Researcher: A valine stands out among the mostly polar residues of this site on a bacterial tyrosine-type recombinase/integrase.

The target sequence is: MEEVKQLFAAVDNLKHLVLLETAYSAGLRVSELVHLKPHHIESDPSRMLIRVEQGKGKKDRYTILSHKLLEDLRSYWRKYRPENWLFPGQKPENHLSTVSVHKAFTLAKKKPV

The starting 63-residue minibinder is: MKLSKKSKEFLKSILKKKKEENGFDFYFDENDNLEIEGGELSESTEKFLMKIFDIVDEIKEKQ

This is the structural model for those sequences.
Amino acid sequence: MEEVKQLFAAVDNLKHLVLLETAYSAGLRVSELVHLKPHHIESDPSRMLIRVEQGKGKKDRYTILSHKLLEDLRSYWRKYRPENWLFPGQKPENHLSTVSVHKAFTLAKKKPV
Amino acid sequence: MKLSKKSKEFLKSILKKKKEENGFDFYFDENDNLEIEGGELSESTEKFLMKIFDIVDEIKEKQ
Repeated sequence: MEEVKQLFAAVDNLKHLVLLETAYSAGLRVSELVHLKPHHIESDPSRMLIRVEQGKGKKDRYTILSHKLLEDLRSYWRKYRPENWLFPGQKPENHLSTVSVHKAFTLAKKKPV
Repeated sequence: MKLSKKSKEFLKSILKKKKEENGFDFYFDENDNLEIEGGELSESTEKFLMKIFDIVDEIKEKQ
């Protein structure tokens, strides 16, 4: 977690930090990222993957779940305990909007040195 | 950086009117960052919200 905080030092919200780490680690689109659910994180040691659901009639795609990301996701889980969406808003039935994620990406580009 | 109580109430009044016209929710997190939640936003609503983000940043810089 401290490496992620250093990488995105201008980002001060833990949910946003882990969201950004997930996006960069797994190469996810913003639209894919906001629709992730906890069960899409497949952390069996023999199958370390993130499942990305596609639209109707399309096969799911998979990306790699790194051990570092899993460790940070577990820390995130202990604090936020997400049930429906992996990255919910204040209301558990809502995911973060794409505009908020785009704002987080913009903020992450501002690195204090 | 924190927003003053007056600034926050002003921003909330503007956002509440737009929320009633559209299908989003909003809140300010523990560090007074504006967060938008919920599903489908029109292009005009997205542009409006991006301007609000800029206004929040400007207010924080001046305080």

How do they meet?

Modeller: Every structure and outcome here is a computed prediction, plausible but not measured. That valine, target Val99, packs against the binder's Ile36, Leu41, Glu46 and Phe53. The backbones of binder Ile36 and Gly38 pair with target Ser97 and His95, while binder Asp25 and Asp57 form salt bridges with target Lys91 and Lys103. From here on, residues belong to the binder unless assigned to the target, and the template is the best design so far.

Researcher: How would predicted binding shift if the first round changes Phe53 to Lys?

Modeller: It would likely weaken, so the template stays. Phe53, in the second helix, packs against target Val99 and Lys103, whereas the variant has no reliable placement. Lysine plausibly sacrifices nonpolar contact and repels the target's lysine.

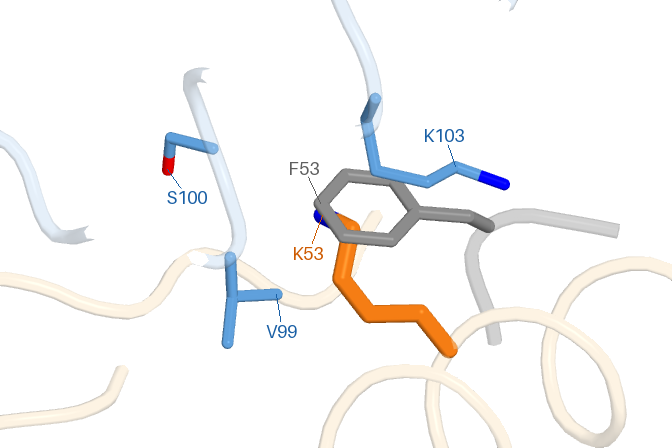
Phe53 to Lys, with the old side chain gray, the new one orange, and target Val99, Ser100 and Lys103 blue. Throughout, dashed lines are the polar contacts of just the one model drawn; the discussion ignores those that don't recur across predictions.

Researcher: If the template acquires Asn31 to Asp, Asn33 to Tyr and Glu61 to Lys, which direction would binding move?

Modeller: Upward, most likely, and this becomes the template. On the second strand, Tyr33 keeps asparagine's hydrogen bond to target Asp12, adds one to target Lys111, and lies against target Asn13, His16 and Leu107. Loop residue 31 switches from target Asp12 to Asn13, and Glu30 gains target Lys79 and Tyr80, though some contacts elsewhere lapse. Residue 61 makes no lasting contact. The ring's broader coverage may explain the gain, but it is not isolated.

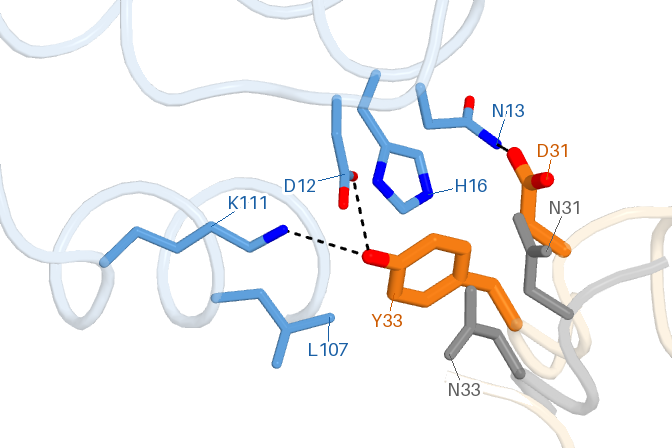
Asn33 to Tyr and Asn31 to Asp, with target Asp12, Asn13, His16, Leu107 and Lys111.

Researcher: Where does a variant with Tyr27 to Gln, Asp29 to Gln and Tyr33 to His stand?

Modeller: Far behind the template in predicted binding. On the first strand, Tyr27 rests on target Gln90 and Asp29 hydrogen-bonds to target Asn13. Replacing both along with Tyr33 leaves no dependable pose, perhaps because both strands lose support.

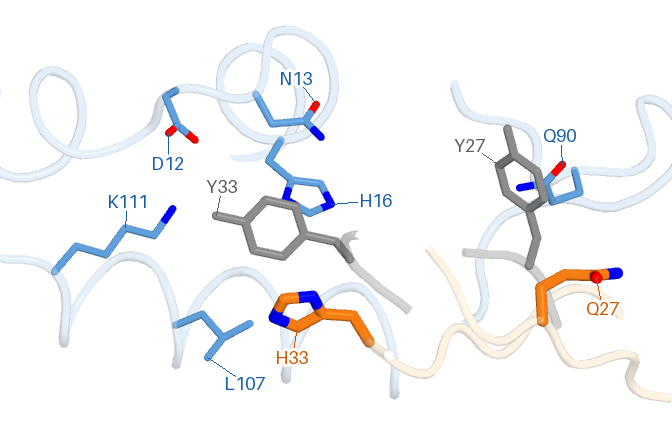
Tyr33 to His and Tyr27 to Gln, with target Asp12, His16, Gln90 and Leu107.

Researcher: Would Phe26 to Met, Glu30 to Tyr and Asp57 to Glu make binding weaker or stronger?

Modeller: Much weaker, most likely. Tyr30 leans on target Tyr80, replacing a hydrogen bond there and a salt bridge to target Lys79. Glu57 meets target Leu107 instead of pairing with target Lys103, and residue 26 loses a marginal contact. The missing salt bridges are a plausible cause.

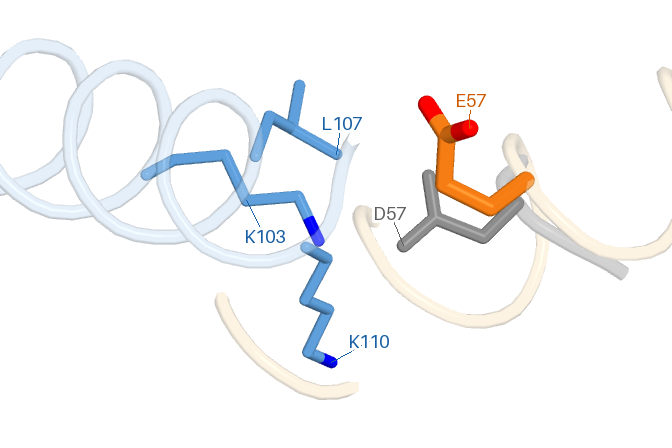
Asp57 to Glu, with target Lys103, Leu107 and Lys110.

Researcher: Does Phe53 to Gln gain or lose modelled affinity?

Modeller: It is predicted to lose affinity. Gln53 still reaches target Lys103 but leaves target Val99, and contacts shift around Glu35. Together with the lysine result, this suggests that the position prefers a large nonpolar side chain.

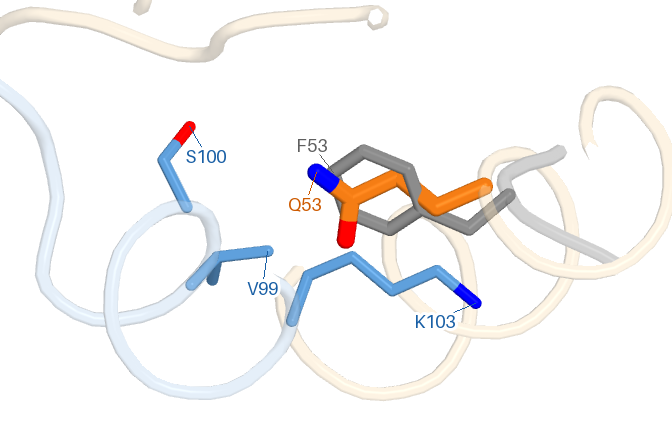
Phe53 to Gln, with target Val99, Ser100 and Lys103.

Researcher: Do Tyr33 to Arg, Ile36 to His, Glu37 to Gln and Asp57 to Ile enhance predicted affinity?

Modeller: No, it is expected to fall sharply. In the template, loop residue Glu37 hydrogen-bonds to target Asn94 and the backbone of target Gln90 and Lys91. The other mutations also replace interface residues, and without a trustworthy pose the blame cannot be divided.

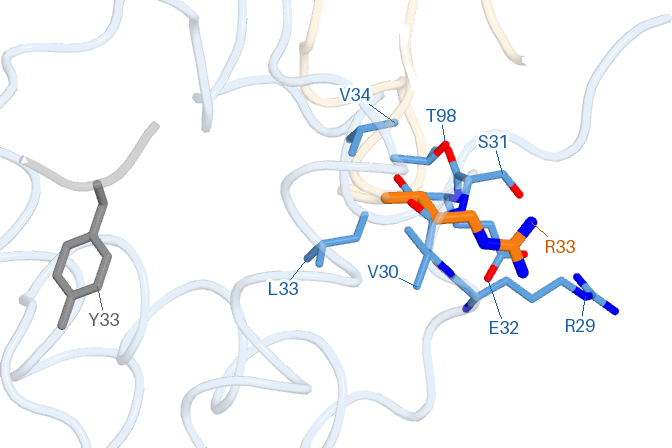
Tyr33 to Arg, overlaid on the earlier design's pose, with target Arg29, Val30, Val34 and Thr98.

Researcher: How would binding shift with Glu35 to Tyr?

Modeller: It would probably stay about the same, so the template keeps Glu35. This strand position trades its salt bridge with target Lys15 for packing and a hydrogen bond with target His16. Tyr27 gains a bond to target Lys15, while Asp29 and Glu30 lose polar contacts, so the changes may cancel.

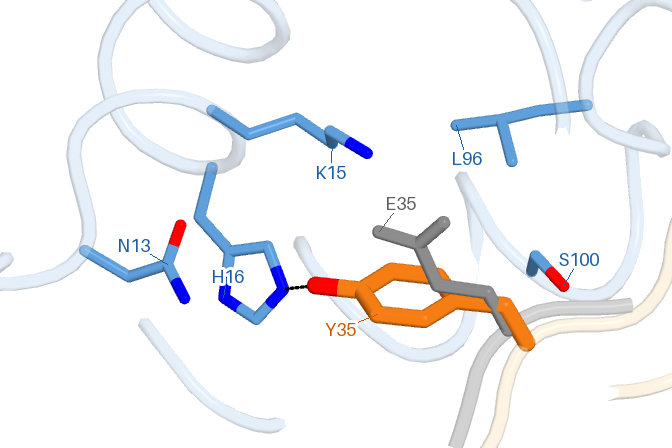
Glu35 to Tyr, with target Lys15, His16 and Leu96.

Researcher: Suppose the template acquires Asp29 to Glu, Glu30 to Met, Glu35 to Thr and Glu37 to His. Which way does binding move?

Modeller: Steeply downward, most likely. The original acids engage target Asn13, Lys79, Lys15 and Asn94 respectively, and the variant finds no convincing position. Removing negative charge probably suits this lysine-rich surface poorly.

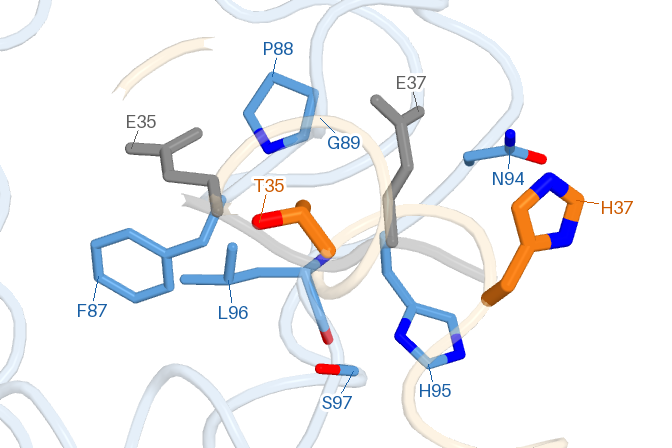
Glu37 to His and Glu35 to Thr, overlaid on the earlier design's pose, with target Gly89, Asn94 and Leu96.

Researcher: Where do Lys18 to Arg, Lys19 to Ser, Tyr33 to Glu and Ser42 to Asp leave the binder?

Modeller: Behind the template, by prediction. Glu33 only grazes target Leu107, giving up tyrosine's packing and hydrogen bonds. The other mutated positions have no stable contact before or after, making residue 33 the likeliest, though unproven, cause.

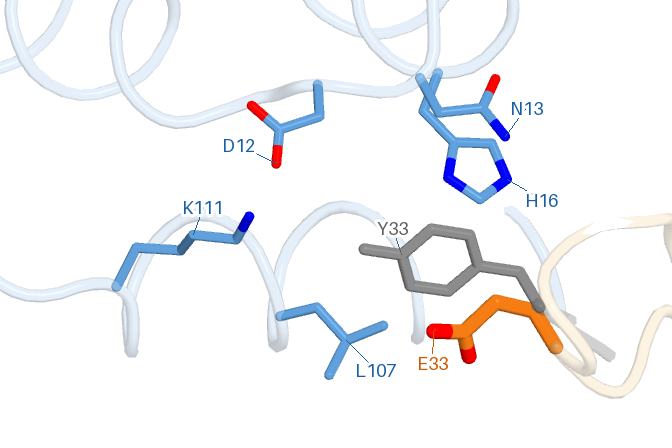
Tyr33 to Glu, with target Asp12, Asn13, His16, Leu107 and Lys111.

Researcher: Would a variant with Glu37 to Gln, Phe53 to Ser and Asp57 to Ile bind more weakly or more strongly?

Modeller: Far more weakly, most likely. No reliable complex emerges. Serine is probably too small to cover target Val99, isoleucine cannot form the salt bridge to target Lys103, and glutamine may disturb the hydrogen bonds around target Gln90.

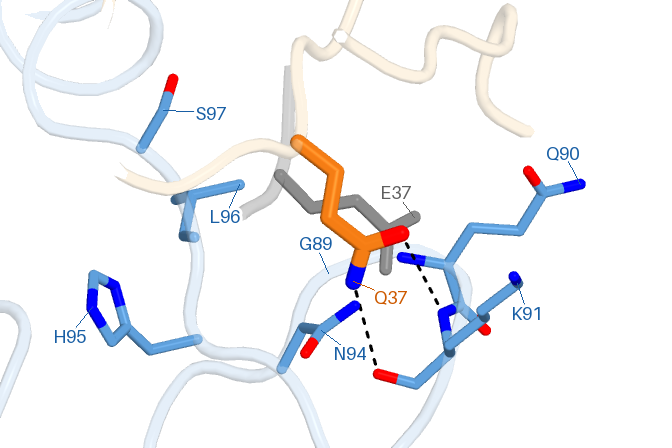
Glu37 to Gln, with target Gly89, Gln90, Lys91 and Asn94.

Researcher: Is affinity expected to be gained or lost with Lys18 to Leu, Tyr33 to Thr, Lys47 to Glu and Phe53 to Met?

Modeller: Lost, in the prediction. Thr33 merely brushes target His16, and Met53 sits against target Ser100 and Lys103 but misses target Val99. Residues 18 and 47 hold no steady contact either way. Neither replacement seems to fill the space its ring leaves.

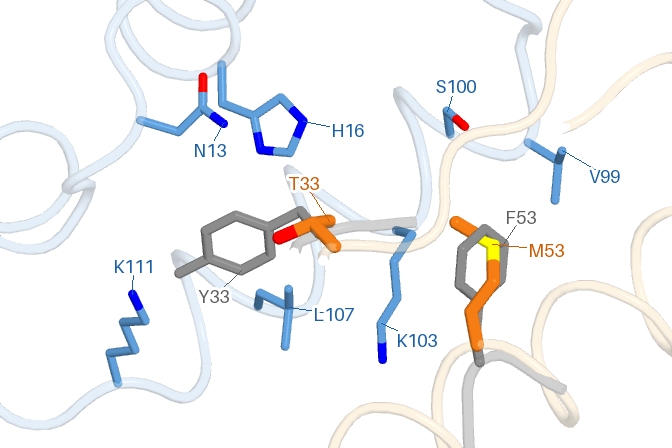
Tyr33 to Thr and Phe53 to Met, with target His16, Val99, Ser100 and Lys103.

Researcher: Does Leu34 to Phe enhance computed affinity?

Modeller: Yes, it is predicted to, and Phe34 joins the template. Both side chains on this strand only skim target Ser100, so direct contact does not explain the gain. Neighbouring Glu35 swaps its salt bridge with target Lys15 for hydrogen bonds to target His16 and Ser100, but that also happens in variants that fare worse.

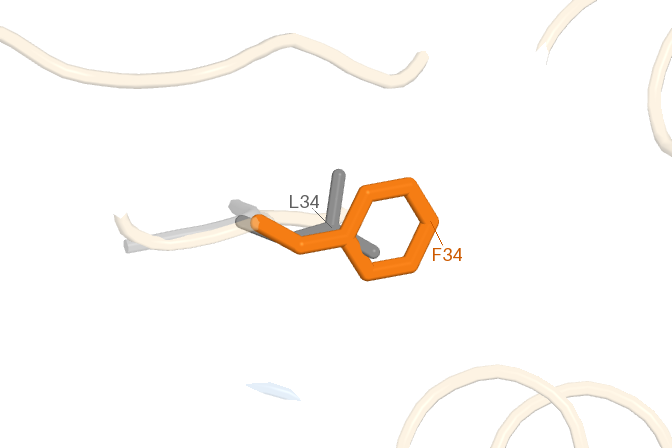
Leu34 to Phe, with no target residue near enough to be drawn.

Researcher: How would binding shift with Asp25 to Ser, Tyr33 to Glu and Gly38 to Asn?

Modeller: It would likely weaken greatly. Loop residue 25 loses its salt bridge to target Lys91, and residue 33 disengages. Asn38 keeps the backbone pairing with target His95 and adds contact with target Asn94, apparently too little to compensate.

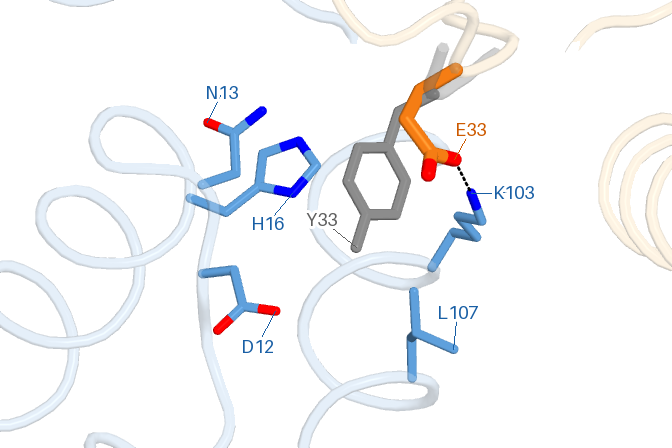
Tyr33 to Glu, with target Asp12, Asn13, His16 and Leu107.

Researcher: Given Asp29 to Asn, Glu30 to Leu, Glu37 to Ala and Met50 to Gly, which direction would binding move?

Modeller: Far downward, most likely. The variant cannot be placed with confidence. Leucine and alanine cannot reproduce the glutamates' bonds to target Lys79, Tyr80 and Asn94. Glycine removes a side chain resting on target Val99 and may loosen the second helix.

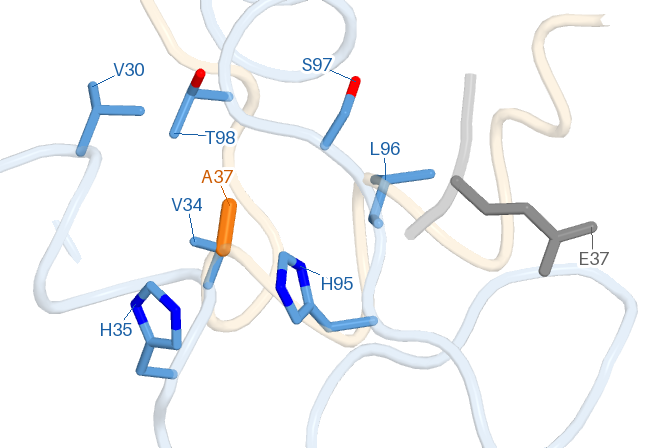
Glu37 to Ala, overlaid on the earlier design's pose, with target His95, Leu96, Ser97 and Thr98.

Researcher: Where does a variant with Leu41 to Phe, Met50 to Val, Ile52 to Met and Ile55 to Leu stand?

Modeller: Ahead in predicted binding, and it becomes the template. Loop residue 41 remains marginal, Val50 touches target Val99 less than methionine does, and helix residues 52 and 55 make no lasting contact. Asp29 and Glu35 gain salt bridges to target Lys15, so repacking within the binder may help indirectly, with no single mutation earning the credit.

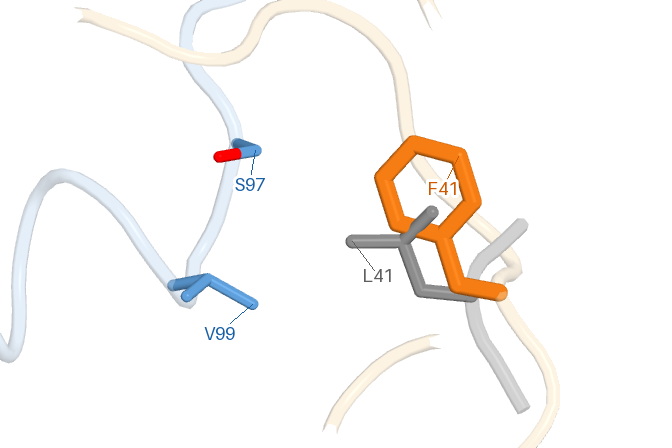
Leu41 to Phe, with target Ser97 and Val99.

Researcher: Would Asp25 to Asn, Tyr33 to Thr and Gly38 to Asn make binding weaker or stronger?

Modeller: Much weaker, most likely. Asn25 lets go of target Lys91 and Asn94, and Thr33 scarcely reaches target Asn13 and His16. Asn38 again adds hydrogen bonds, but the lost charge and ring appear to outweigh them.

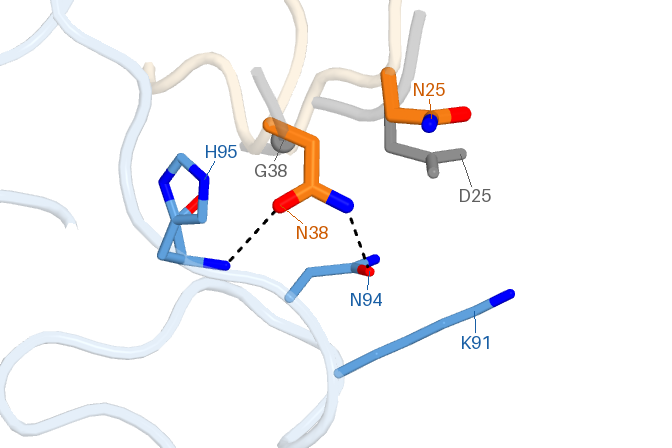
Gly38 to Asn and Asp25 to Asn, with target Lys91, Asn94 and His95.

Researcher: Which design is best overall?

Modeller: The round fifteen template, predicted to bind far better than the start. It carries Asn31 to Asp, Asn33 to Tyr, Leu34 to Phe, Leu41 to Phe, Met50 to Val, Ile52 to Met, Ile55 to Leu and Glu61 to Lys.

Its sequence is: MKLSKKSKEFLKSILKKKKEENGFDFYFDEDDYFEIEGGEFSESTEKFLVKMFDLVDEIKKKQ

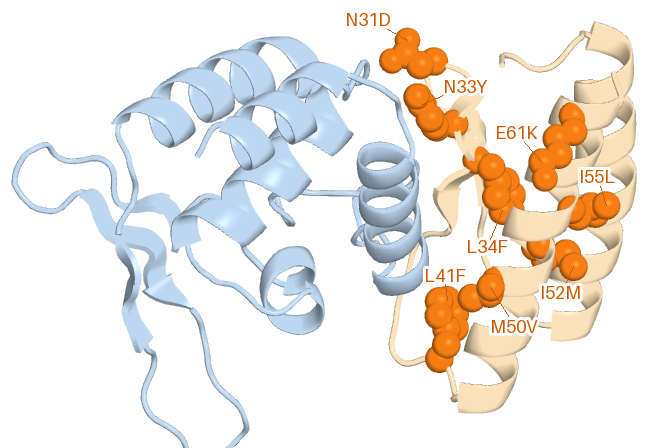
The final complex, target pale blue and binder pale orange, with side chains that differ from the start as orange spheres.

Researcher: What does this target want from a binder?

Modeller: The predictions favor backbone pairing from Ile36 and Gly38 to target Ser97 and His95, supported by aromatic rings: Phe53 over target Val99 and Lys103, and Tyr33 against target His16 and Leu107, with hydrogen bonds to target Asp12 and Lys111. They also favor Phe34, despite its minimal contact.

Around these, they favor acids facing the target's lysines: Asp25 for target Lys91, Asp29 for target Lys15, Glu30 for target Lys79 and Asp57 for target Lys103, with Glu37 bonding to the target's loop around Gln90. Position 35 accepts glutamate or tyrosine. They discourage polar replacements for Phe53 and, on evidence from combined mutations only, replacing Tyr33 or Glu37 or stripping away the surrounding acids.